Fitting a minibinder to a Sigma-E family sigma factor

How does a small protein cover a surface that mixes oily side chains with charged ones? Burying leucine or phenylalanine is generally favorable, but taking water away from aspartate, glutamate or arginine has a cost unless a polar partner replaces it. This is the problem posed by a mostly helical site on our target, an actinomycete RNA polymerase sigma-70 factor of the Sigma-E family.

Target sequence: MTFDEWTRTGLPPLLRFATVLCGTPYLAEDVVQDVTIKAQRGWDRIGGLDHPEAYLRRMVVNEYLSWRRKWSRYVPSDDVETGSSPDHADRTADRDELIGELAKLPRRQRAVLVLRYYGGLTDNEIAETMGCSPGTVRAHASRALATLRIQFTSLAEEVHHAY

Starting binder: PVSAEKLYEAFKRFAEKYVKRAKKNGEFEYFRFNMKLLFDVFSGIVEEVEDEEKEKYKEKIKELYEESMEKLS

Folding the sequences together gives this model.
Amino acid sequence: MTFDEWTRTGLPPLLRFATVLCGTPYLAEDVVQDVTIKAQRGWDRIGGLDHPEAYLRRMVVNEYLSWRRKWSRYVPSDDVETGSSPDHADRTADRDELIGELAKLPRRQRAVLVLRYYGGLTDNEIAETMGCSPGTVRAHASRALATLRIQFTSLAEEVHHAY
Amino acid sequence: PVSAEKLYEAFKRFAEKYVKRAKKNGEFEYFRFNMKLLFDVFSGIVEEVEDEEKEKYKEKIKELYEESMEKLS
Repeated sequence: MTFDEWTRTGLPPLLRFATVLCGTPYLAEDVVQDVTIKAQRGWDRIGGLDHPEAYLRRMVVNEYLSWRRKWSRYVPSDDVETGSSPDHADRTADRDELIGELAKLPRRQRAVLVLRYYGGLTDNEIAETMGCSPGTVRAHASRALATLRIQFTSLAEEVHHAY
Repeated sequence: PVSAEKLYEAFKRFAEKYVKRAKKNGEFEYFRFNMKLLFDVFSGIVEEVEDEEKEKYKEKIKELYEESMEKLS
């Protein structure tokens, strides 16, 4: 697989993964841009791997987690200037209740769920990636799942009672 | 506490929304990926629930997930 082939077929799903992980599309775009630059430089090796998509997802995770030191005050606004953007009709039509609820979770809790369920990592692998213990990973997951359990059933009931 | 049955009902409503939106918007690949994420998260949520019917509803969620993915193929 060439780098150009990857940018057409592999980059869109990588950006989707990063968006879920980072909680905002703006940060995800910056993270993926940095990863893409690094991937291009090392493509002779990366493109020859058995699972380049998994390797690139791990690069995104590592870039995002280094973000704590580089981007620590970037998460100021979910209400990105009071959303008067006229071209967000696509985003409204693509609104996803799951992604929205994940974005509301505390950052580490969201990362654990995304790495476990989207990334397919074991608790040990998540712990190594995040620099914590597997017990801490399980605690984050348990708290996140408890929150989502309540919120998803509430959202489903709201739709049911829309009349 | 939220029962496994309520979780199944919630999964069903969101899964039906995904299939409906995919058919309307034509973004089947997007909704296939998000359906898998939805299923995995709900399976994890149900695993944490203390409910005698937990295993019953885990299986029902899995069956519905498989039916939904077929509609998204």

All structures and binding effects here are computed, and confirming them would take experiments. Each trial alters the template, meaning the best design so far. Mutations are always in the binder, which has 73 residues. Higher numbers therefore belong to the target, and lower ones are the binder's unless marked otherwise.

Q: Glu48, on the binder's second helix, grazes the target's Leu145 and Arg149. What does aspartate in place of Glu48 do?

A: The variant scores below the template. Asp48 keeps only a faint contact with Arg149. Since the charge is unchanged, the shorter reach is the likely cost.

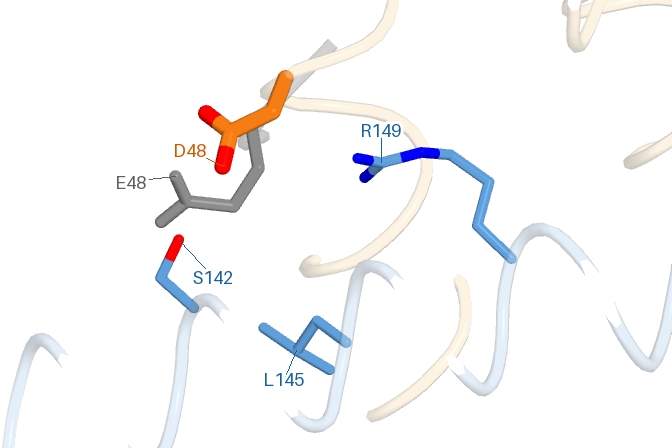
Aspartate in place of Glu48, with the old side chain gray, the new one orange, and target Ser142, Leu145 and Arg149 blue. Dashes in these pictures mark polar contacts in a single prediction; a bond that most other predictions lack is treated as absent in the text.

Q: On the first helix, Lys6 forms a salt bridge with target Glu157, while Lys24 has no lasting target contact. What about alanine in place of Lys6 and glutamate in place of Lys24?

A: The pair is predicted to strengthen binding, and both mutations enter the template. Ala6 only brushes Thr153, but Tyr30 now rests against Arg95 and Asp96, and Val41 against Tyr117. These gains may outweigh the lost salt bridge, though neither mutation can be credited alone.

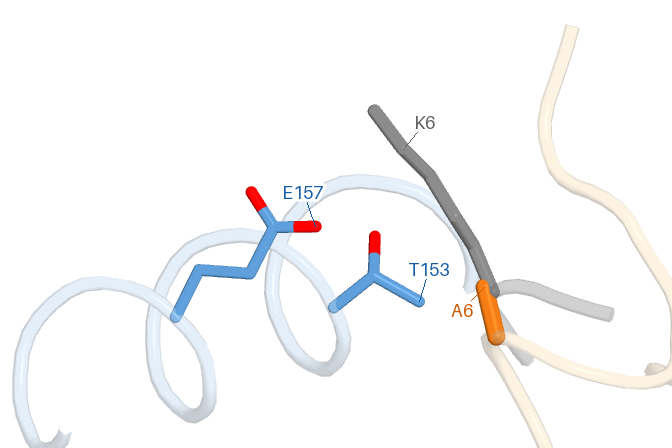
Alanine in place of Lys6, with target Thr153 and Glu157.

Q: Val41, on the second helix, lies against target Leu98 and Tyr117. How does isoleucine in place of Val41 fare?

A: This design is more likely to bind, by the model, and becomes the template. Ile41 keeps Tyr117 and trades Leu98 for Leu102, while Ala10 gains a contact with Phe152. The extra carbon probably fills this nonpolar patch better, enough to offset losses such as the salt bridge from Arg21 to Glu97.

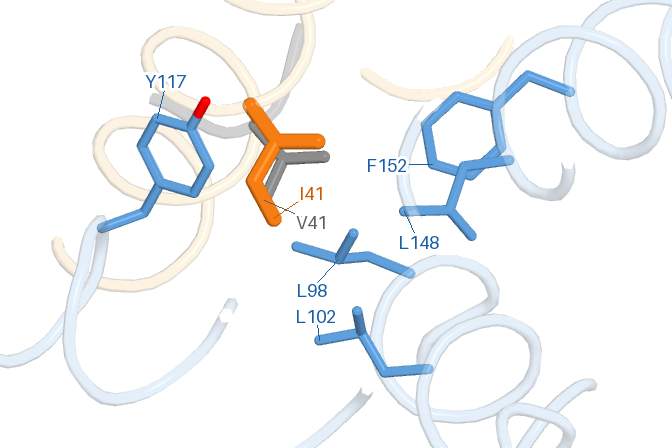
Isoleucine in place of Val41, with target Leu98, Leu102, Tyr117, Leu148 and Phe152.

Q: Tyr30, on the second helix, leans on target Asp96 and hydrogen-bonds to it. What follows from leucine in place of Tyr30?

A: It scores far below the template. Leu30 finds no steady partner on the target. Leucine is shorter and has no hydroxyl, so it presumably can neither reach nor satisfy the aspartate.

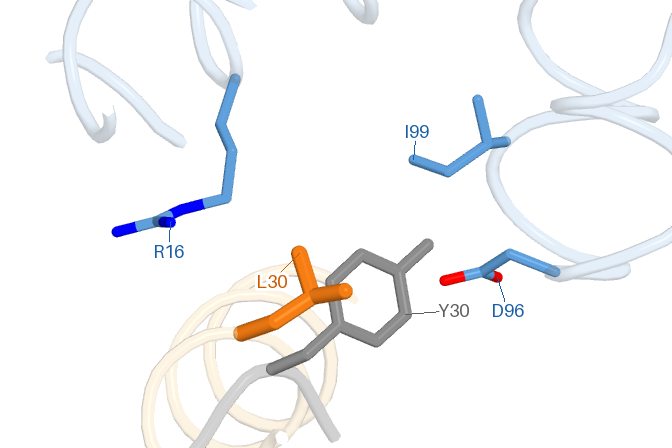
Leucine in place of Tyr30, with target Arg16, Asp96 and Ile99.

Q: Val2, in the opening loop, touches target Arg149 and Thr153. Tyr18, on the first helix, sits against Asp96 and hydrogen-bonds to it. What happens with glutamate in place of Val2 and valine in place of Tyr18?

A: Binding is predicted to weaken greatly. Glu2 makes a salt bridge with Arg149, but Val18 loses touch with the target, and Arg21 gives up its hydrogen bond to the backbone of Arg95. The looser hold on this target loop is a plausible cause, although the trial does not separate the mutations.

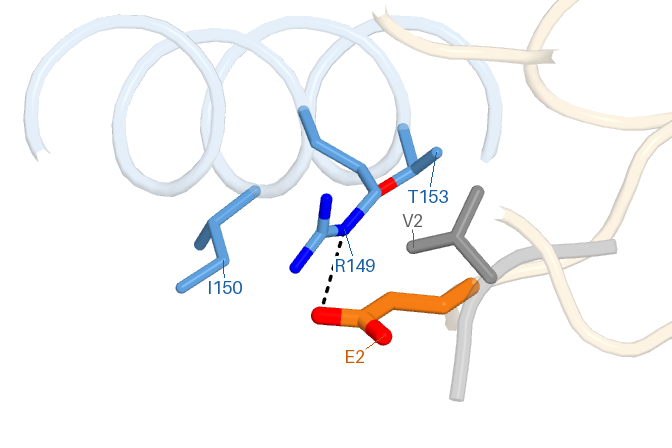
Glutamate in place of Val2, with target Arg149, Ile150 and Thr153.

Q: Phe14, on the first helix, nestles among target Glu97, Leu98, Phe152 and Leu155. What is the effect of alanine in place of Phe14?

A: The variant scores about level with the template, which stays as it is. Ala14 retains only Phe152, while Ala10 picks up Thr153 and Arg13 meets Leu155 and Ala156. These neighbors may compensate for the missing ring: a residue with many contacts is not necessarily indispensable.

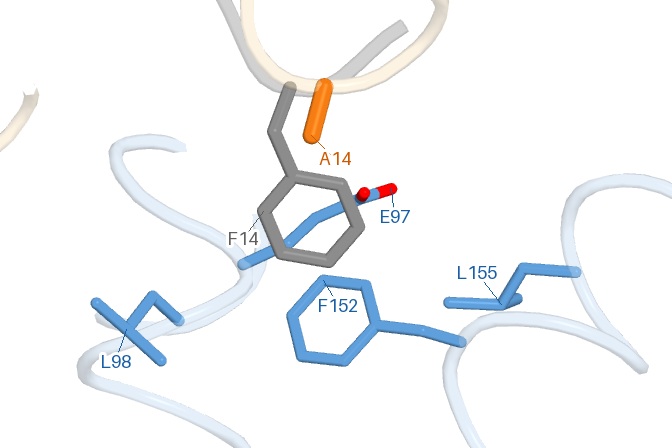
Alanine in place of Phe14, with target Glu97, Leu98, Phe152 and Leu155.

Q: Lys17, on the first helix, lies along target Glu97 and forms a salt bridge with it. What does threonine in place of Lys17 bring?

A: Predicted binding hardly changes, and the template is kept. Thr17 makes no lasting target contact. The salt bridge seems to add little, perhaps because water serves both charges nearly as well.

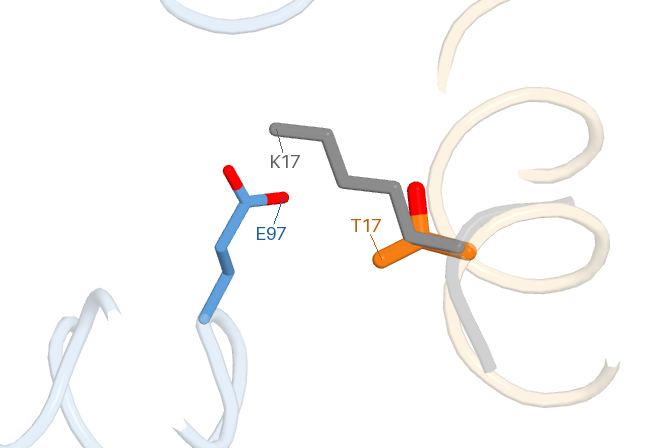
Threonine in place of Lys17, with target Glu97.

Q: Glu27, in the loop between the first two helices, forms a salt bridge with target Arg95. Leu37, on the second helix, touches Leu98, Tyr117 and Tyr118. How do leucine in place of Glu27 and isoleucine in place of Leu37 fare?

A: By the model, this design is far less likely to bind. Leu27 exchanges the salt bridge for a contact with Thr92, while Ile37 keeps the same partners. The lost charge pair could be responsible, as could isoleucine's branching near the backbone, which suits a helix less well.

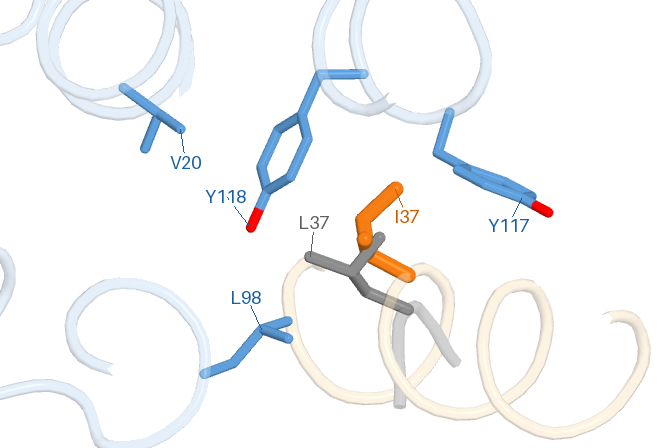
Isoleucine in place of Leu37, with target Val20, Leu98, Tyr117 and Tyr118.

Q: In the current template, Glu48 forms a salt bridge with target Arg149. What about glutamine in place of Glu48?

A: The two designs score about the same, so glutamate stays. Gln48 loses the salt bridge and settles against Leu145. Taken with the aspartate trial on an earlier template, this suggests that length matters more than charge here.

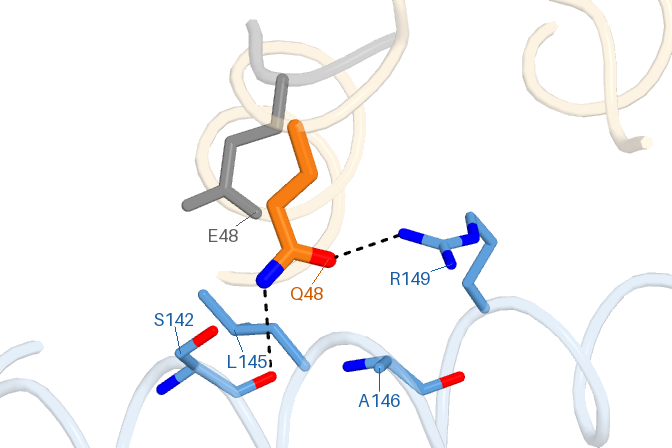
Glutamine in place of Glu48, with target Ser142, Leu145, Ala146 and Arg149.

Q: Lys17 still pairs with target Glu97. What happens with tyrosine in place of Lys17?

A: The mutation is predicted to weaken binding sharply. Tyr17 merely skims Asp94 and Arg95, and Arg21 loses its hydrogen bonds to their backbones and its packing against Arg95. Threonine also removes the salt bridge with little effect, so the likelier explanation is that the bulky ring disturbs Arg21.

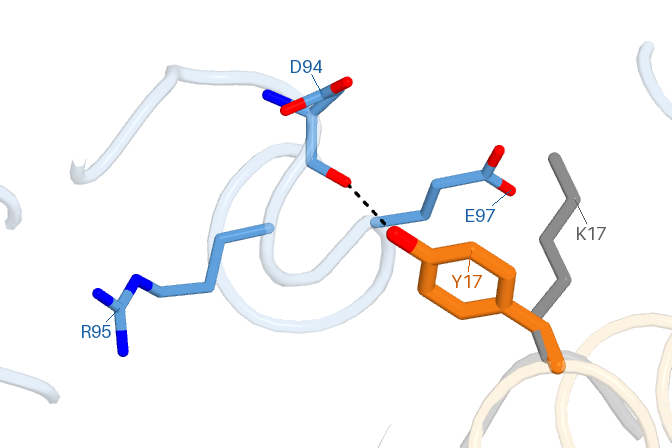
Tyrosine in place of Lys17, with target Asp94, Arg95 and Glu97.

Q: Asp40, on the second helix, rests against target Tyr117. What follows from alanine in place of Asp40?

A: This design scores above the template and replaces it. The binder shifts on the target, with Ala40 still touching Tyr117 and now hydrogen-bonding through its backbone to Arg149. Ala6 reaches His160, Ala10 moves from Phe152 to Ala156, and Glu27 pairs with target Arg16. Alanine favors helices and carries no charge to bury beside an aromatic ring, which may permit the new fit.

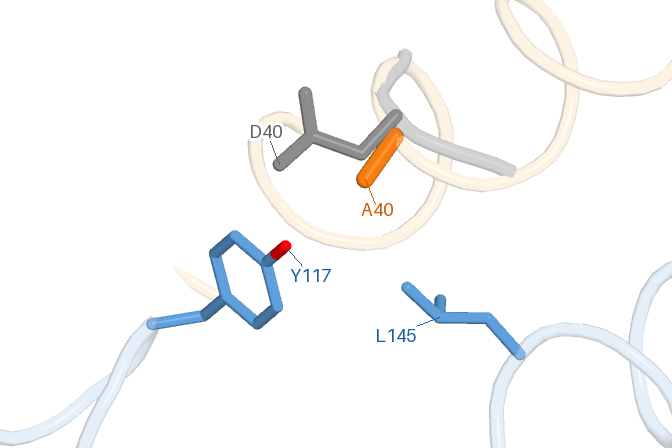
Alanine in place of Asp40, with the old binder laid onto the new pose beside target Tyr117 and Leu145.

Q: Tyr30 now touches the target's Arg16, Val20, Ile99 and Tyr118 and hydrogen-bonds to Asp96. Ile41 lies against Leu148, Arg149 and Phe152, with a backbone hydrogen bond to Arg149. What does glutamine in place of both Tyr30 and Ile41 do?

A: The result is far less likely to bind, by the model. Gln30 makes only glancing contacts. Gln41 sits among Leu145, Leu148 and Phe152 and hydrogen-bonds to the backbone of Leu145. Polar amides probably suit these largely oily surroundings poorly, though each mutation's share is unknown.

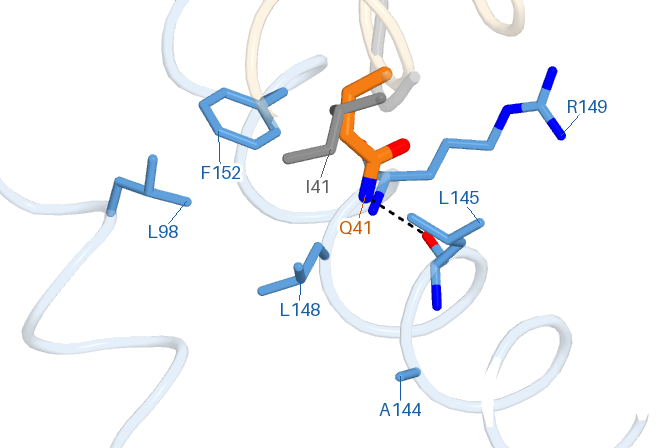
Glutamine in place of Ile41, with target Leu98, Ala144, Leu145, Leu148, Arg149 and Phe152.

Q: Phe14 now contacts target Glu97 and Phe152, while Ala40 meets Tyr117 and Arg149. What about asparagine in place of Phe14 and tryptophan in place of Ala40?

A: The pair scores far below the template. The binder cannot be placed reliably on the target, so no contacts explain the result. Tryptophan may be too large for position 40, but asparagine, a polar residue and a poor helix former, could also hurt where alanine is tolerated on an earlier template.

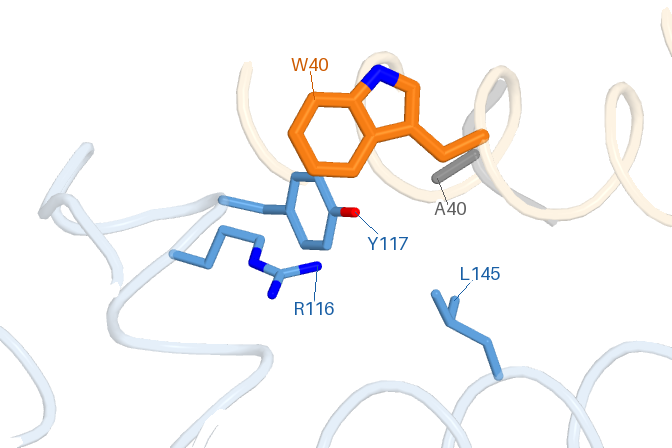
Tryptophan in place of Ala40, with the variant laid onto the earlier design's pose beside target Arg116, Tyr117 and Leu145.

Q: Tyr30 spans the target's Arg16, Val20, Asp96, Ile99 and Tyr118. How does asparagine in place of Tyr30 fare?

A: A large weakening of binding is predicted. Asn30 scarcely reaches target Arg16, and the binder shifts, breaking the salt bridge between Glu27 and that arginine. With leucine and glutamine, this points to a need for tyrosine's combination of reach, ring surface and hydroxyl.

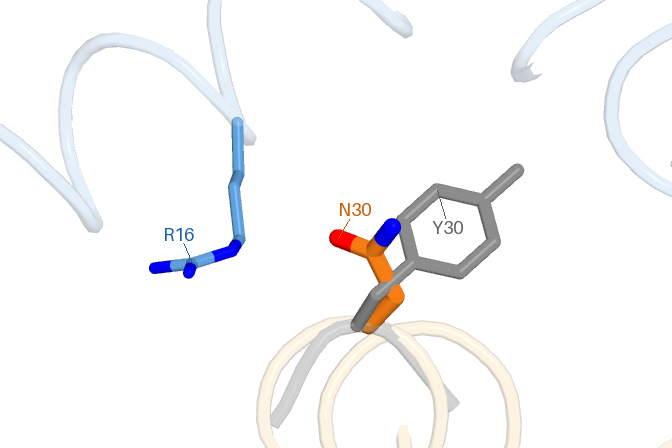
Asparagine in place of Tyr30, with the old binder laid onto the new pose beside target Arg16.

Q: Arg21, on the first helix, now makes light contact with target Asp94. What is the effect of threonine in place of Arg21?

A: The design is about as likely to bind, by the model, and the template stands. Thr21 has no steady target partner. Arg21 has already lost its earlier hydrogen bonds in this template, so there is probably little left to lose.

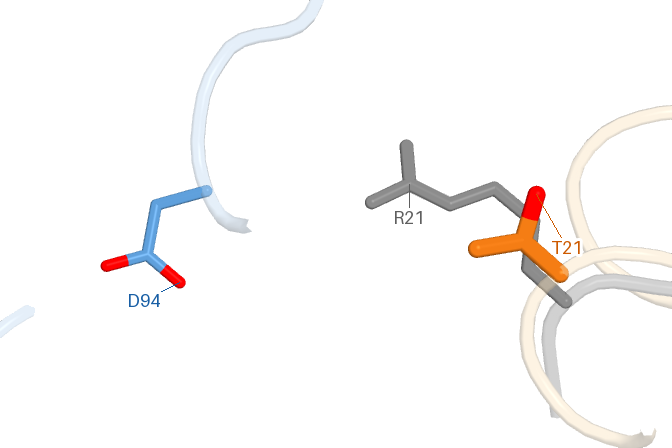
Threonine in place of Arg21, with target Asp94.

Q: Leu7, on the first helix, just brushes target Ala156. What does isoleucine in place of Leu7 bring?

A: It scores far below the template. The binder moves, bringing Ile7 against Arg149, while Ala6, Ala10 and Arg13 lose His160, Ala156 and Val159, respectively. New contacts, including a hydrogen bond from Tyr18 to Asp96, apparently do not compensate. The altered branching may change how the first helix sits.

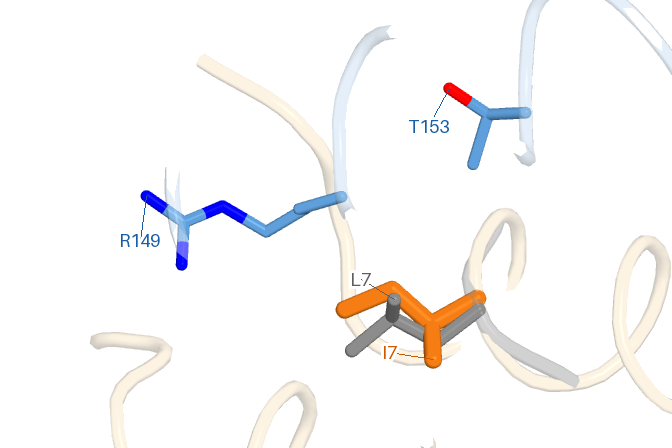
Isoleucine in place of Leu7, with the old binder laid onto the new pose beside target Arg149 and Thr153.

The best design overall carries alanine in place of Lys6, glutamate in place of Lys24, alanine in place of Asp40 and isoleucine in place of Val41. It scores far above the start, and its interface is predicted with confidence.

Final binder: PVSAEALYEAFKRFAEKYVKRAKENGEFEYFRFNMKLLFAIFSGIVEEVEDEEKEKYKEKIKELYEESMEKLS

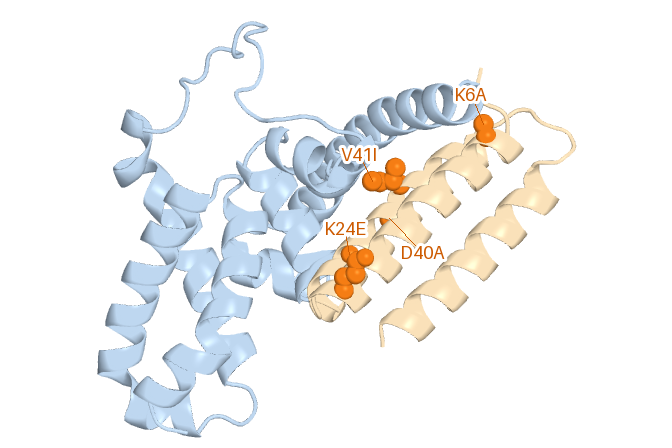
The whole final complex, with the target pale blue, the binder pale orange, and side chains that differ from the start as orange spheres.

The predictions favor a binder whose second helix presents a broad nonpolar face. Phe33 and Leu37 cover the target around Leu102 and Tyr117, while Leu38, Ile41, Phe42 and Ile45 gather around Phe152. The clearest preferences are tyrosine at 30, to pack and to hydrogen-bond with Asp96, a small uncharged residue at 40, and the hydrophobic bulk of isoleucine at 41. On the first helix, alanines at 6 and 10 lie against His160 and Ala156, and leucine is preferred to isoleucine at 7.

The salt bridges from positions 17 and 48 appear dispensable, but the predictions argue against a bulky ring at 17, a shortened acid at 48 and smaller substitutes at 30. On the less certain evidence of paired mutations, they also favor keeping Tyr18, Glu27 and Leu37, and avoiding a large residue at 40 or a polar one at 41.